A minibinder against the UPF0250 protein H7Y16_07000

We start with an 87-residue minibinder that lays two helices against the strands of its target, the UPF0250 protein H7Y16_07000 from Betaproteobacteria. Every structure and outcome here is computed rather than measured.

Target sequence: MRCIRNSSKRSCVQERNGKPPEKEEPLATASLIDFPTAFPIKVMGRREGGFTKAVIEIVLRHAPDFAPGTIETRPSREGKYISLTATVNATSREQLDALYQELCDHPTVVMVL

Starting design: MKIKKVTVYVDDDNDLVVEVDGKEVWRRSAKTMGEKNRAAYRLMIRALRRKKLRIEVVVPIDDNELIGAVRLLIIAAFDEVFDEIFD

Folding the sequences together gives this model.
């Protein structure tokens, strides 16, 4: 049964798989993406030993053609935090979803854009 | 290569919004974020709204580069408040 003729009765559509995966996914912009594309990703974390290395290792696992020397780094004014911008050659939604999930799961990461 | 106007701003509902040539193409709400990002994102959005930040650029860009440009503008907006929020 489809409930398409009455927008005020959208419950049938929303209940069944109407919940997109909303966690930390890059793909709020997915309708814009025509793969392959350059895709800048910003990762923020505390300036602790291993943060930058961990981010580079995660990115390389999902995008082996990434050049670590192209990463852009911005420490916070007082130096407690660091922001990395990694631009990857994104080839699919599945690649980006997996990359974002692993970055978000890493304990040194505070925020991923 | 076409000329496009890309605009990033925070709306009255505290959503980060991106428009291309006046049409909304991206929107993000803290309500749909995972728990780890949500608190930091809310602080950044409040700072952007307090500053009334609106970034608008007119760039010649191919359609296949549009997502990169959109992403860079979102990143630039958050960079405007990074020090305020994280230090």
């Amino acid at each position: 049964m489809r409930c398409i003729r009455n927008s005020s009765k959208r419950s049938c559509v929303q209940e069944r798989n109407g919940k997109p995966p909303e966690k930390e996914e890059p793909l709020a912009t997915a309708s814009l993406i025509d793969f392959p594309t350059a895709f800048p990703i910003k990762v923020m974390g505390r300036r602790e030993g291993g943060f930058t290395k961990a981010v580079i290792e995660i990115v390389l696992r999902h995008a082996p053609d990434f050049a670590p020397g192209t990463i852009e780094t911005r420490p916070s004014r007082e130096g407690k935090y660091i922001s990395l911008t990694a631009t990857v050659n994104a080839t699919s939604r599945e690649q980006l979803d997996a990359l974002y999930q692993e970055l978000c799961d890493h304990p040194t990461v505070v925020m991923v854009l | 290569m076409k000329i496009k106007k890309v605009t990033v701003y925070v709306d009255d509902d505290n959503d980060l919004v991106v428009e291309v040539d006046g049409k909304e193409v991206w929107r993000r709400s803290a309500k749909t974020m995972g728990e780890k990002n949500r608190a930091a994102y809310r602080l950044m959005i409040r700072a952007l709204r307090r500053k009334k930040l609106r970034i608008e650029v007119v760039v010649p860009i191919d359609d296949n580069e549009l997502i990169g440009a959109v992403r860079l503008l979102i990143i630039a907006a958050f960079d405007e408040v990074f020090d305020e929020i994280f230090d």

The binder's first helix sits by target M111. Its second runs from target F39 and P40, past target K42, to the loop around target R77, while its third strand meets a loop near target T29. Each round mutates the parent sequence, meaning the best binder so far.

Round one makes G34H, K36F, N37K and F78A, and predicted affinity decreases sharply. In the first helix, K36 and N37 had hydrogen-bonded to the target backbone, at C104, H106 and V109 and at V112 respectively. Their replacements find no lasting partner. Alanine also gives up most of F78's packing against target M111 and L113, and the binder sits differently.

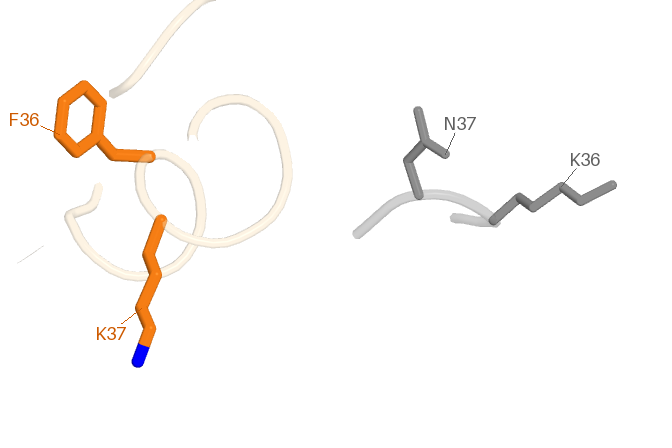
K36F and N37K, with the old binder laid onto the new pose, old side chains gray and new ones orange; target residues, blue in close-ups, are too distant to appear. Only one of the repeated predictions is pictured each time, with dashes for its possible hydrogen bonds; the description keeps to bonds found in a majority of the models.

Round two tries G68A, R71K, F78Y and E84L, giving a poorer predicted binder. All lie in the second helix. Lysine keeps arginine's hydrogen bonds to target P40, Y100 and L113, tyrosine keeps phenylalanine's partners, and A68 settles against target A38 and P40. Binder F82 leaves target I82, but the contacts hardly explain the loss.

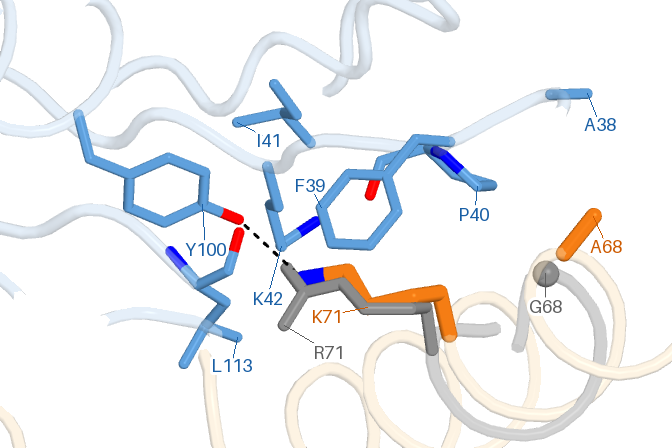
R71K and G68A beside target A38, F39, P40, Y100 and L113.

With I3E, G34S, I67V and D87Q, round three is predicted to be tolerated, with no real change. Binder positions 3 and 34 stay clear of the target, and the smaller V67 still reaches target I33 and F39. Q87 removes a negative charge beside target E78, without net benefit in this combination. We keep the starting design.

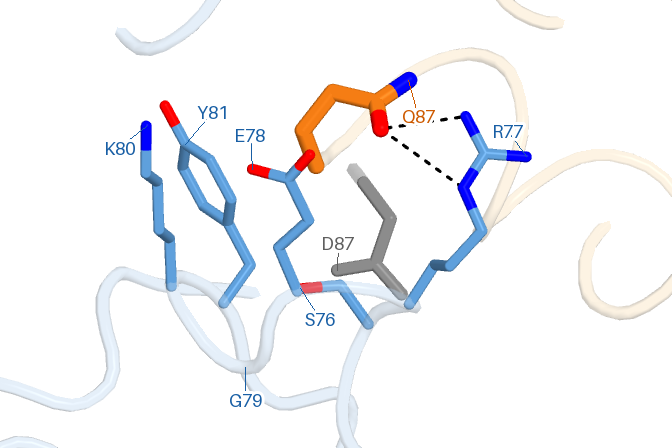
D87Q along the target stretch from S76 to Y81.

Round four combines G34S, R71P, E84L and D87E, and the modelled interaction gets much weaker. Proline cannot supply R71's hydrogen bonds and probably distorts the second helix. The binder shifts, taking its I67 off target T37 and F39, although S34 gains hydrogen bonding to target E24.

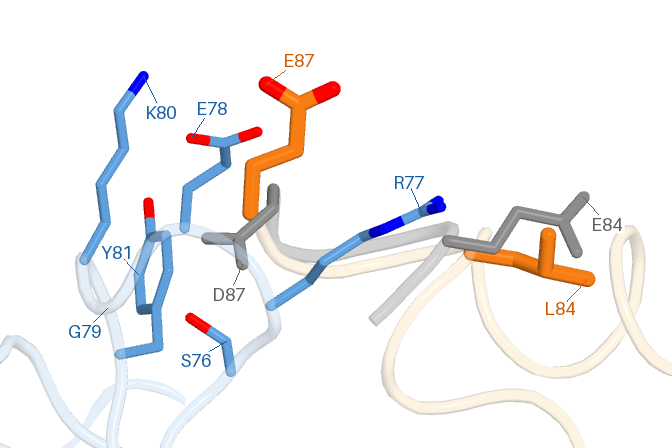
D87E and E84L with target S76, R77, E78 and K80.

R28F, E35V, F78Y and F86V, in round five, come out behind in the prediction. Binder position 28 loses its hydrogen bond to the backbone of target E25. Near the binder's tail, F86 had covered target M44, Y81 and V110, whereas valine reaches only Y81. It may be too small for that hydrophobic patch.

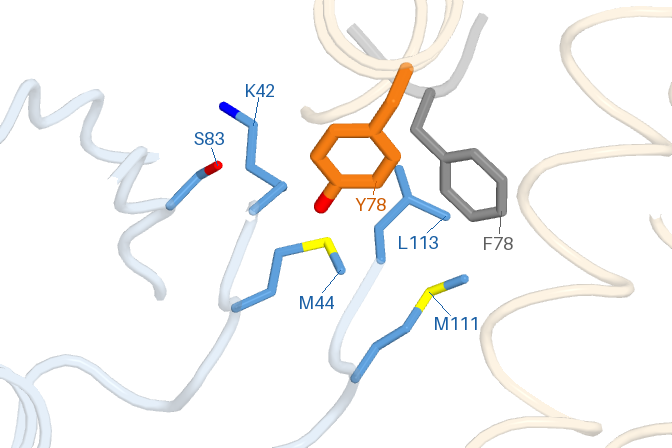
F78Y among target K42, M44, M111 and L113.

Round six brings R28S, N37M, A40V and I75A, a set predicted to be severely damaging. The binder cannot be placed reliably, so we can reason only from the parent sequence. There, R28 and N37 bond to target backbone, A40 lies against target M111, and I75 covers target P40 and K42. Both hydrogen bonding and fit plausibly suffer.

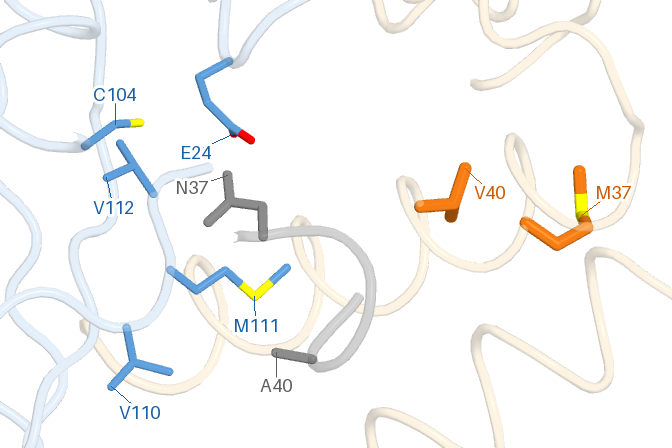
N37M and A40V laid onto the earlier pose, near target E24, C104, M111 and V112.

In round seven, K36G, F78L, D79G and F86L produce a far poorer predicted binder, whose position is uncertain. The glycines remove the lysine that bonds to target backbone and the aspartate that pairs with target K42, and they may loosen both helices. The leucines offer less hydrophobic surface than the rings they replace.

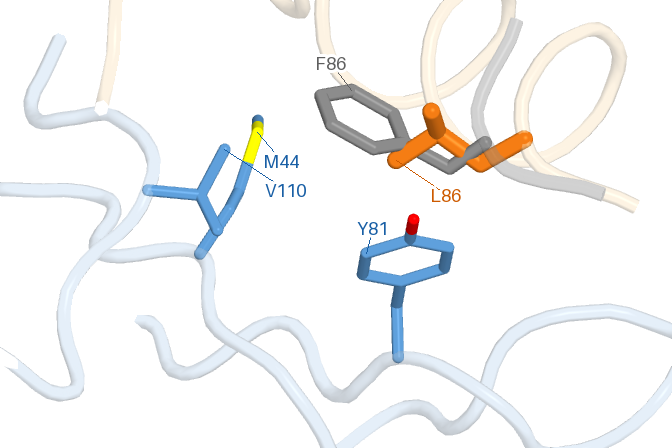
F86L with target M44, Y81 and V110.

Round eight makes T32D, N64Q, I75L and D79N, and predicted affinity decreases. L75 retains isoleucine's partners, but neutral N79 trades the salt bridge to target K42 for hydrogen bonds with target K42 and R74. Binder position 64 loses its backbone bond to target T37, and the binder moves. This suggests that the positive patch prefers an acid, though nothing here isolates it.

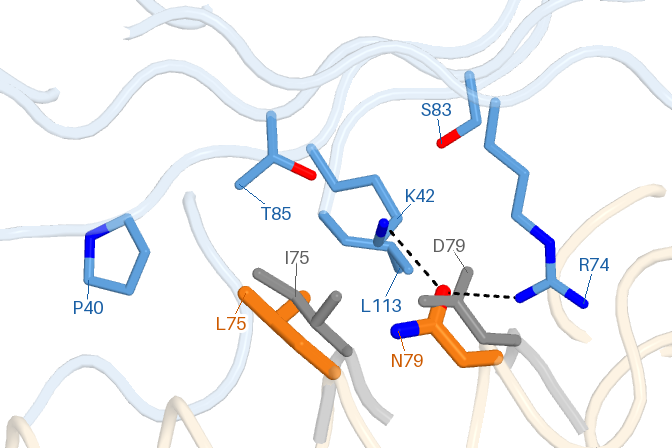
I75L and D79N facing target P40, K42, R74 and L113.

For round nine we have K36E, L72E, F78Y and D87A, and the modelled interaction gets weaker. Glutamate cannot donate the hydrogen bonds that K36 made, and binder E72 only grazes target P40, where leucine had rested. As the binder shifts, its N37 and Y41 leave target M111, consistent with a poorly anchored first helix.

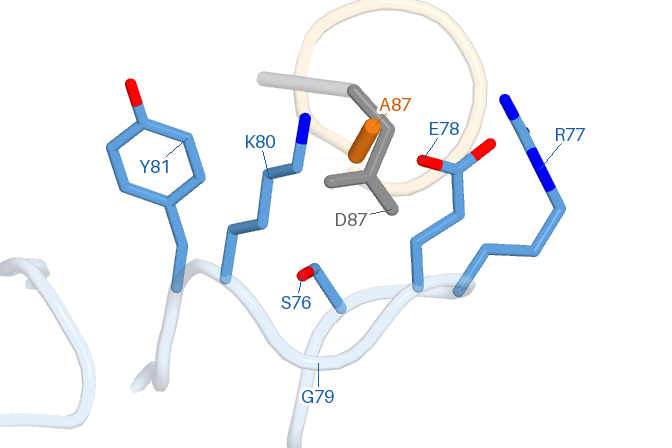
D87A beside target S76, E78, G79 and K80.

Round ten, with V25N, V70I, F78L and D79S, comes out far behind in the prediction. No dependable arrangement emerges. Polar asparagine replaces a valine that lay against target L32, the F78 ring is gone, and serine has no charge to offer target K42. Any of these could contribute.

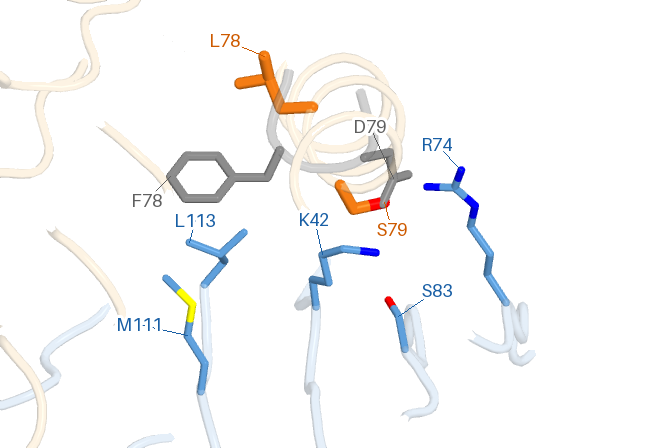
D79S and F78L laid onto the earlier pose, near target K42, R74, M111 and L113.

W26E, N37Q, I67V and D87Q make up round eleven, and predicted affinity decreases steeply, leaving the binder's placement unresolved. Since I67V and D87Q were tolerated in round three, suspicion falls on the others. W26E replaces a large ring resting on target T29 with a charge, and N37Q lengthens a side chain that fitted the backbone of target V112.

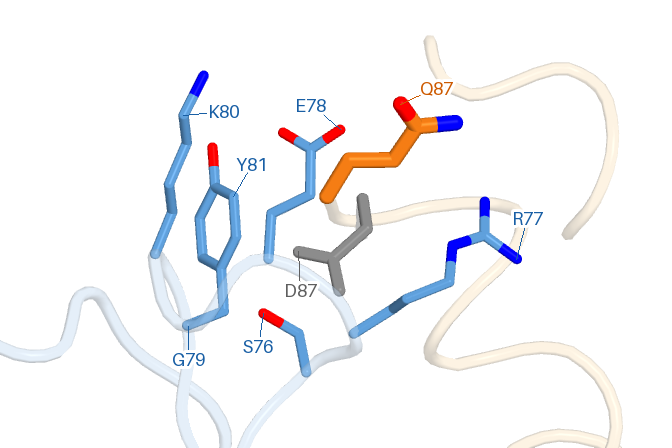
D87Q with target S76, R77, E78 and G79.

Round twelve introduces N37H, R71N, I75T and F82M, giving a much poorer predicted binder. We have no trustworthy view of the new contacts. Besides altering the hydrogen-bonding N37 and R71, the set shrinks I75 and removes the F82 ring, which spread across target M44, R74, Y81 and their neighbours. Several supports probably fail together.

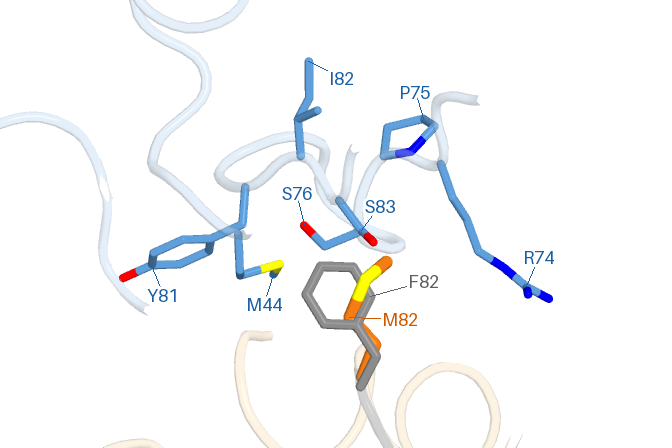
F82M among target M44, R74, S76, Y81 and S83.

Round thirteen combines G34S, Y41F, L72R and D87Q, and the modelled interaction gets stronger. R72 keeps leucine's contact with target P40, while its charged tip adds a salt bridge to target E72 and a hydrogen bond to target T87. S34 bonds to target E24, F41 stays on target M111, and Q87 removes the like charge near target E78. The added polar contacts plausibly help, but the credit is shared. This becomes the parent sequence.

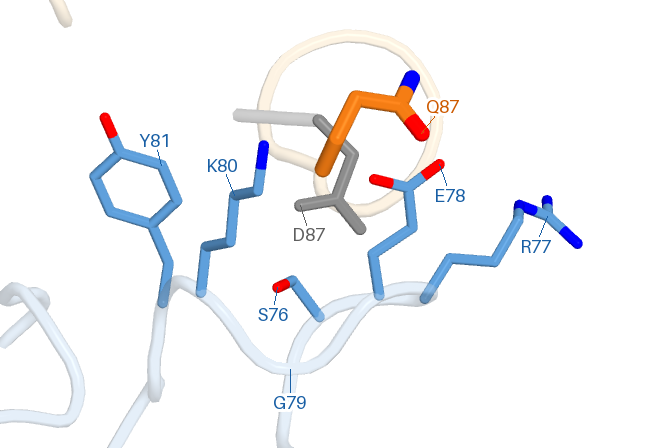
D87Q next to target S76, E78, G79 and Y81.

In round fourteen, N64F, F78E, D79S and D83S are predicted to be highly damaging, and the binder finds no convincing position. The serines remove the acids that paired with target K42 and R74. Glutamate puts a charge where F78 met the hydrophobic target M111 and L113, probably a poor match.

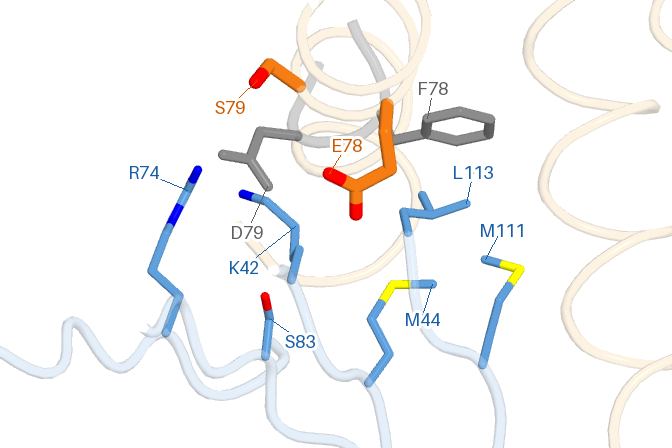
F78E and D79S with target K42, R74, M111 and L113.

Round fifteen tries T32R, F41Y, R72K and A77L, and comes out about level in the prediction. K72 still touches target P40 but loses target E72 and T87. Meanwhile, binder R32 and R28 gain salt bridges to target E25. Gains may offset losses, or R72's extra bonds may matter little. The parent sequence stays.

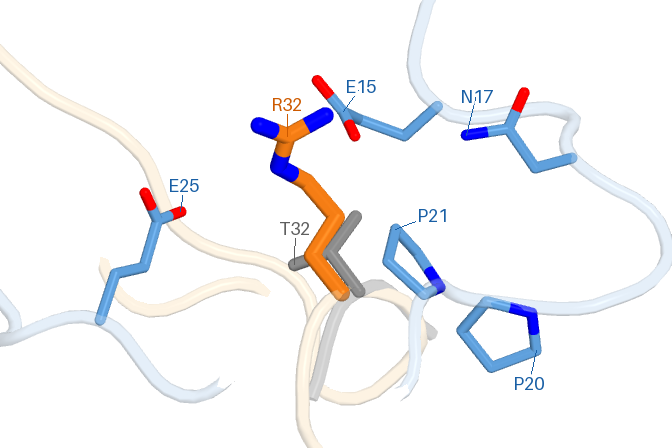
T32R, with the old binder laid onto the new pose, near target P20, P21 and E25.

With K36A, A40L, N64H and D83P in round sixteen, predicted affinity decreases greatly. Alanine loses K36's bonds to the target backbone, and proline loses D83's salt bridge to target R74. L40 reaches target M44, Y81 and V110 as well as M111, but the binder is displaced, perhaps by that bulk, and its S34 stops bonding to target E24.

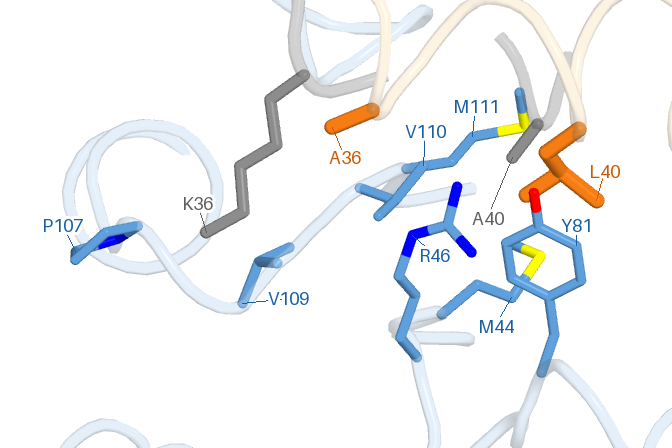
K36A and A40L with target M44, Y81, V109, V110 and M111.

Round seventeen makes M1Q, E35P, I67V and G68A, and predicted affinity increases greatly. P35 gains contact with target E22 at the start of the first helix, where proline is often comfortable. V67 meets target L32 as well as I33, T37 and F39, and A68 rests on target A38. Binder W26 now reaches target A30, I33 and F39, while Q1 stays clear. A better-fitting hydrophobic cluster is a reasonable inference, although I67V and G68A each appeared earlier in sets that brought no gain. We carry all four mutations forward.

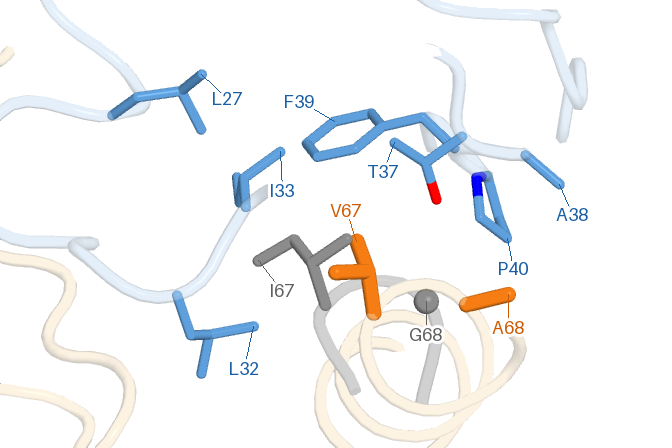
I67V and G68A against target L32, I33, T37, A38 and F39.

Round eighteen brings W26E, R28T, F78L and F86M, and the modelled interaction gets far weaker. E26 abandons tryptophan's hydrophobic cluster, T28 loses arginine's salt bridge to target E24, L78 leaves target M111, and M86 leaves target M44. The binder shifts, probably because both ends of the interface are disturbed.

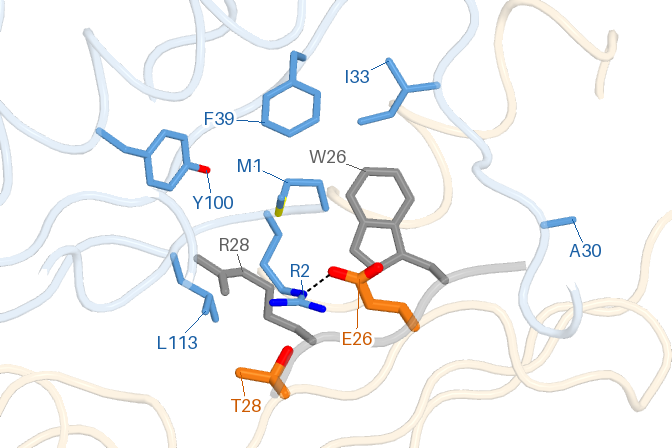
W26E and R28T with target A30, I33, F39 and L113.

The best design is therefore the one from round seventeen, a far better predicted binder than the start, with a confidently modelled interface. It carries M1Q, G34S, E35P, Y41F, I67V, G68A, L72R and D87Q.

Final design: QKIKKVTVYVDDDNDLVVEVDGKEVWRRSAKTMSPKNRAAFRLMIRALRRKKLRIEVVVPIDDNELVAAVRRLIIAAFDEVFDEIFQ

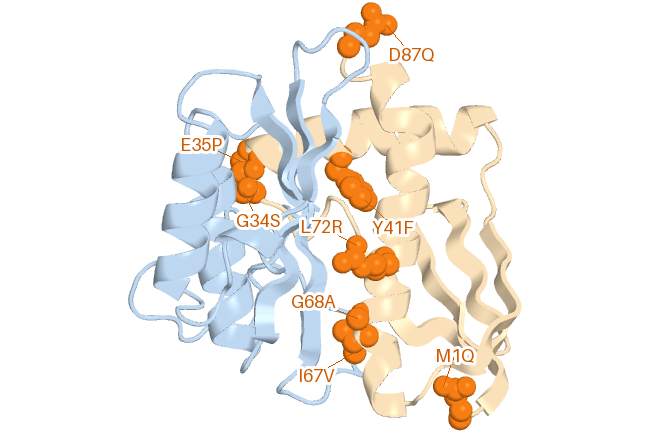
The whole final complex, with the target pale blue, the binder pale orange and side chains that differ from the start as orange spheres.

So what does this target want? Mutations always came in groups, so each preference is an inference. The predictions favor hydrogen-bond donors facing the target's backbone, namely binder K36, N37 and R71, and acids at binder 79 and 83, opposite target K42 and R74. They favor hydrophobic cover from binder W26 near target I33 and F39, binder I75 on target P40, binder F78 on target M111 and L113, and binder F82 and F86 around target M44.

Around that core, the predictions favor the binder combination of S34, F41, R72 and a neutral Q87, joined by P35 and the compact V67 and A68. They argue against neutralizing the acids at 79 and 83, putting charge at 26 or 78, enlarging A40, placing proline within the second helix, or shrinking the aromatic side chains. At binder 78, even tyrosine appears only in poorer predicted binders, so phenylalanine is the side chain to keep.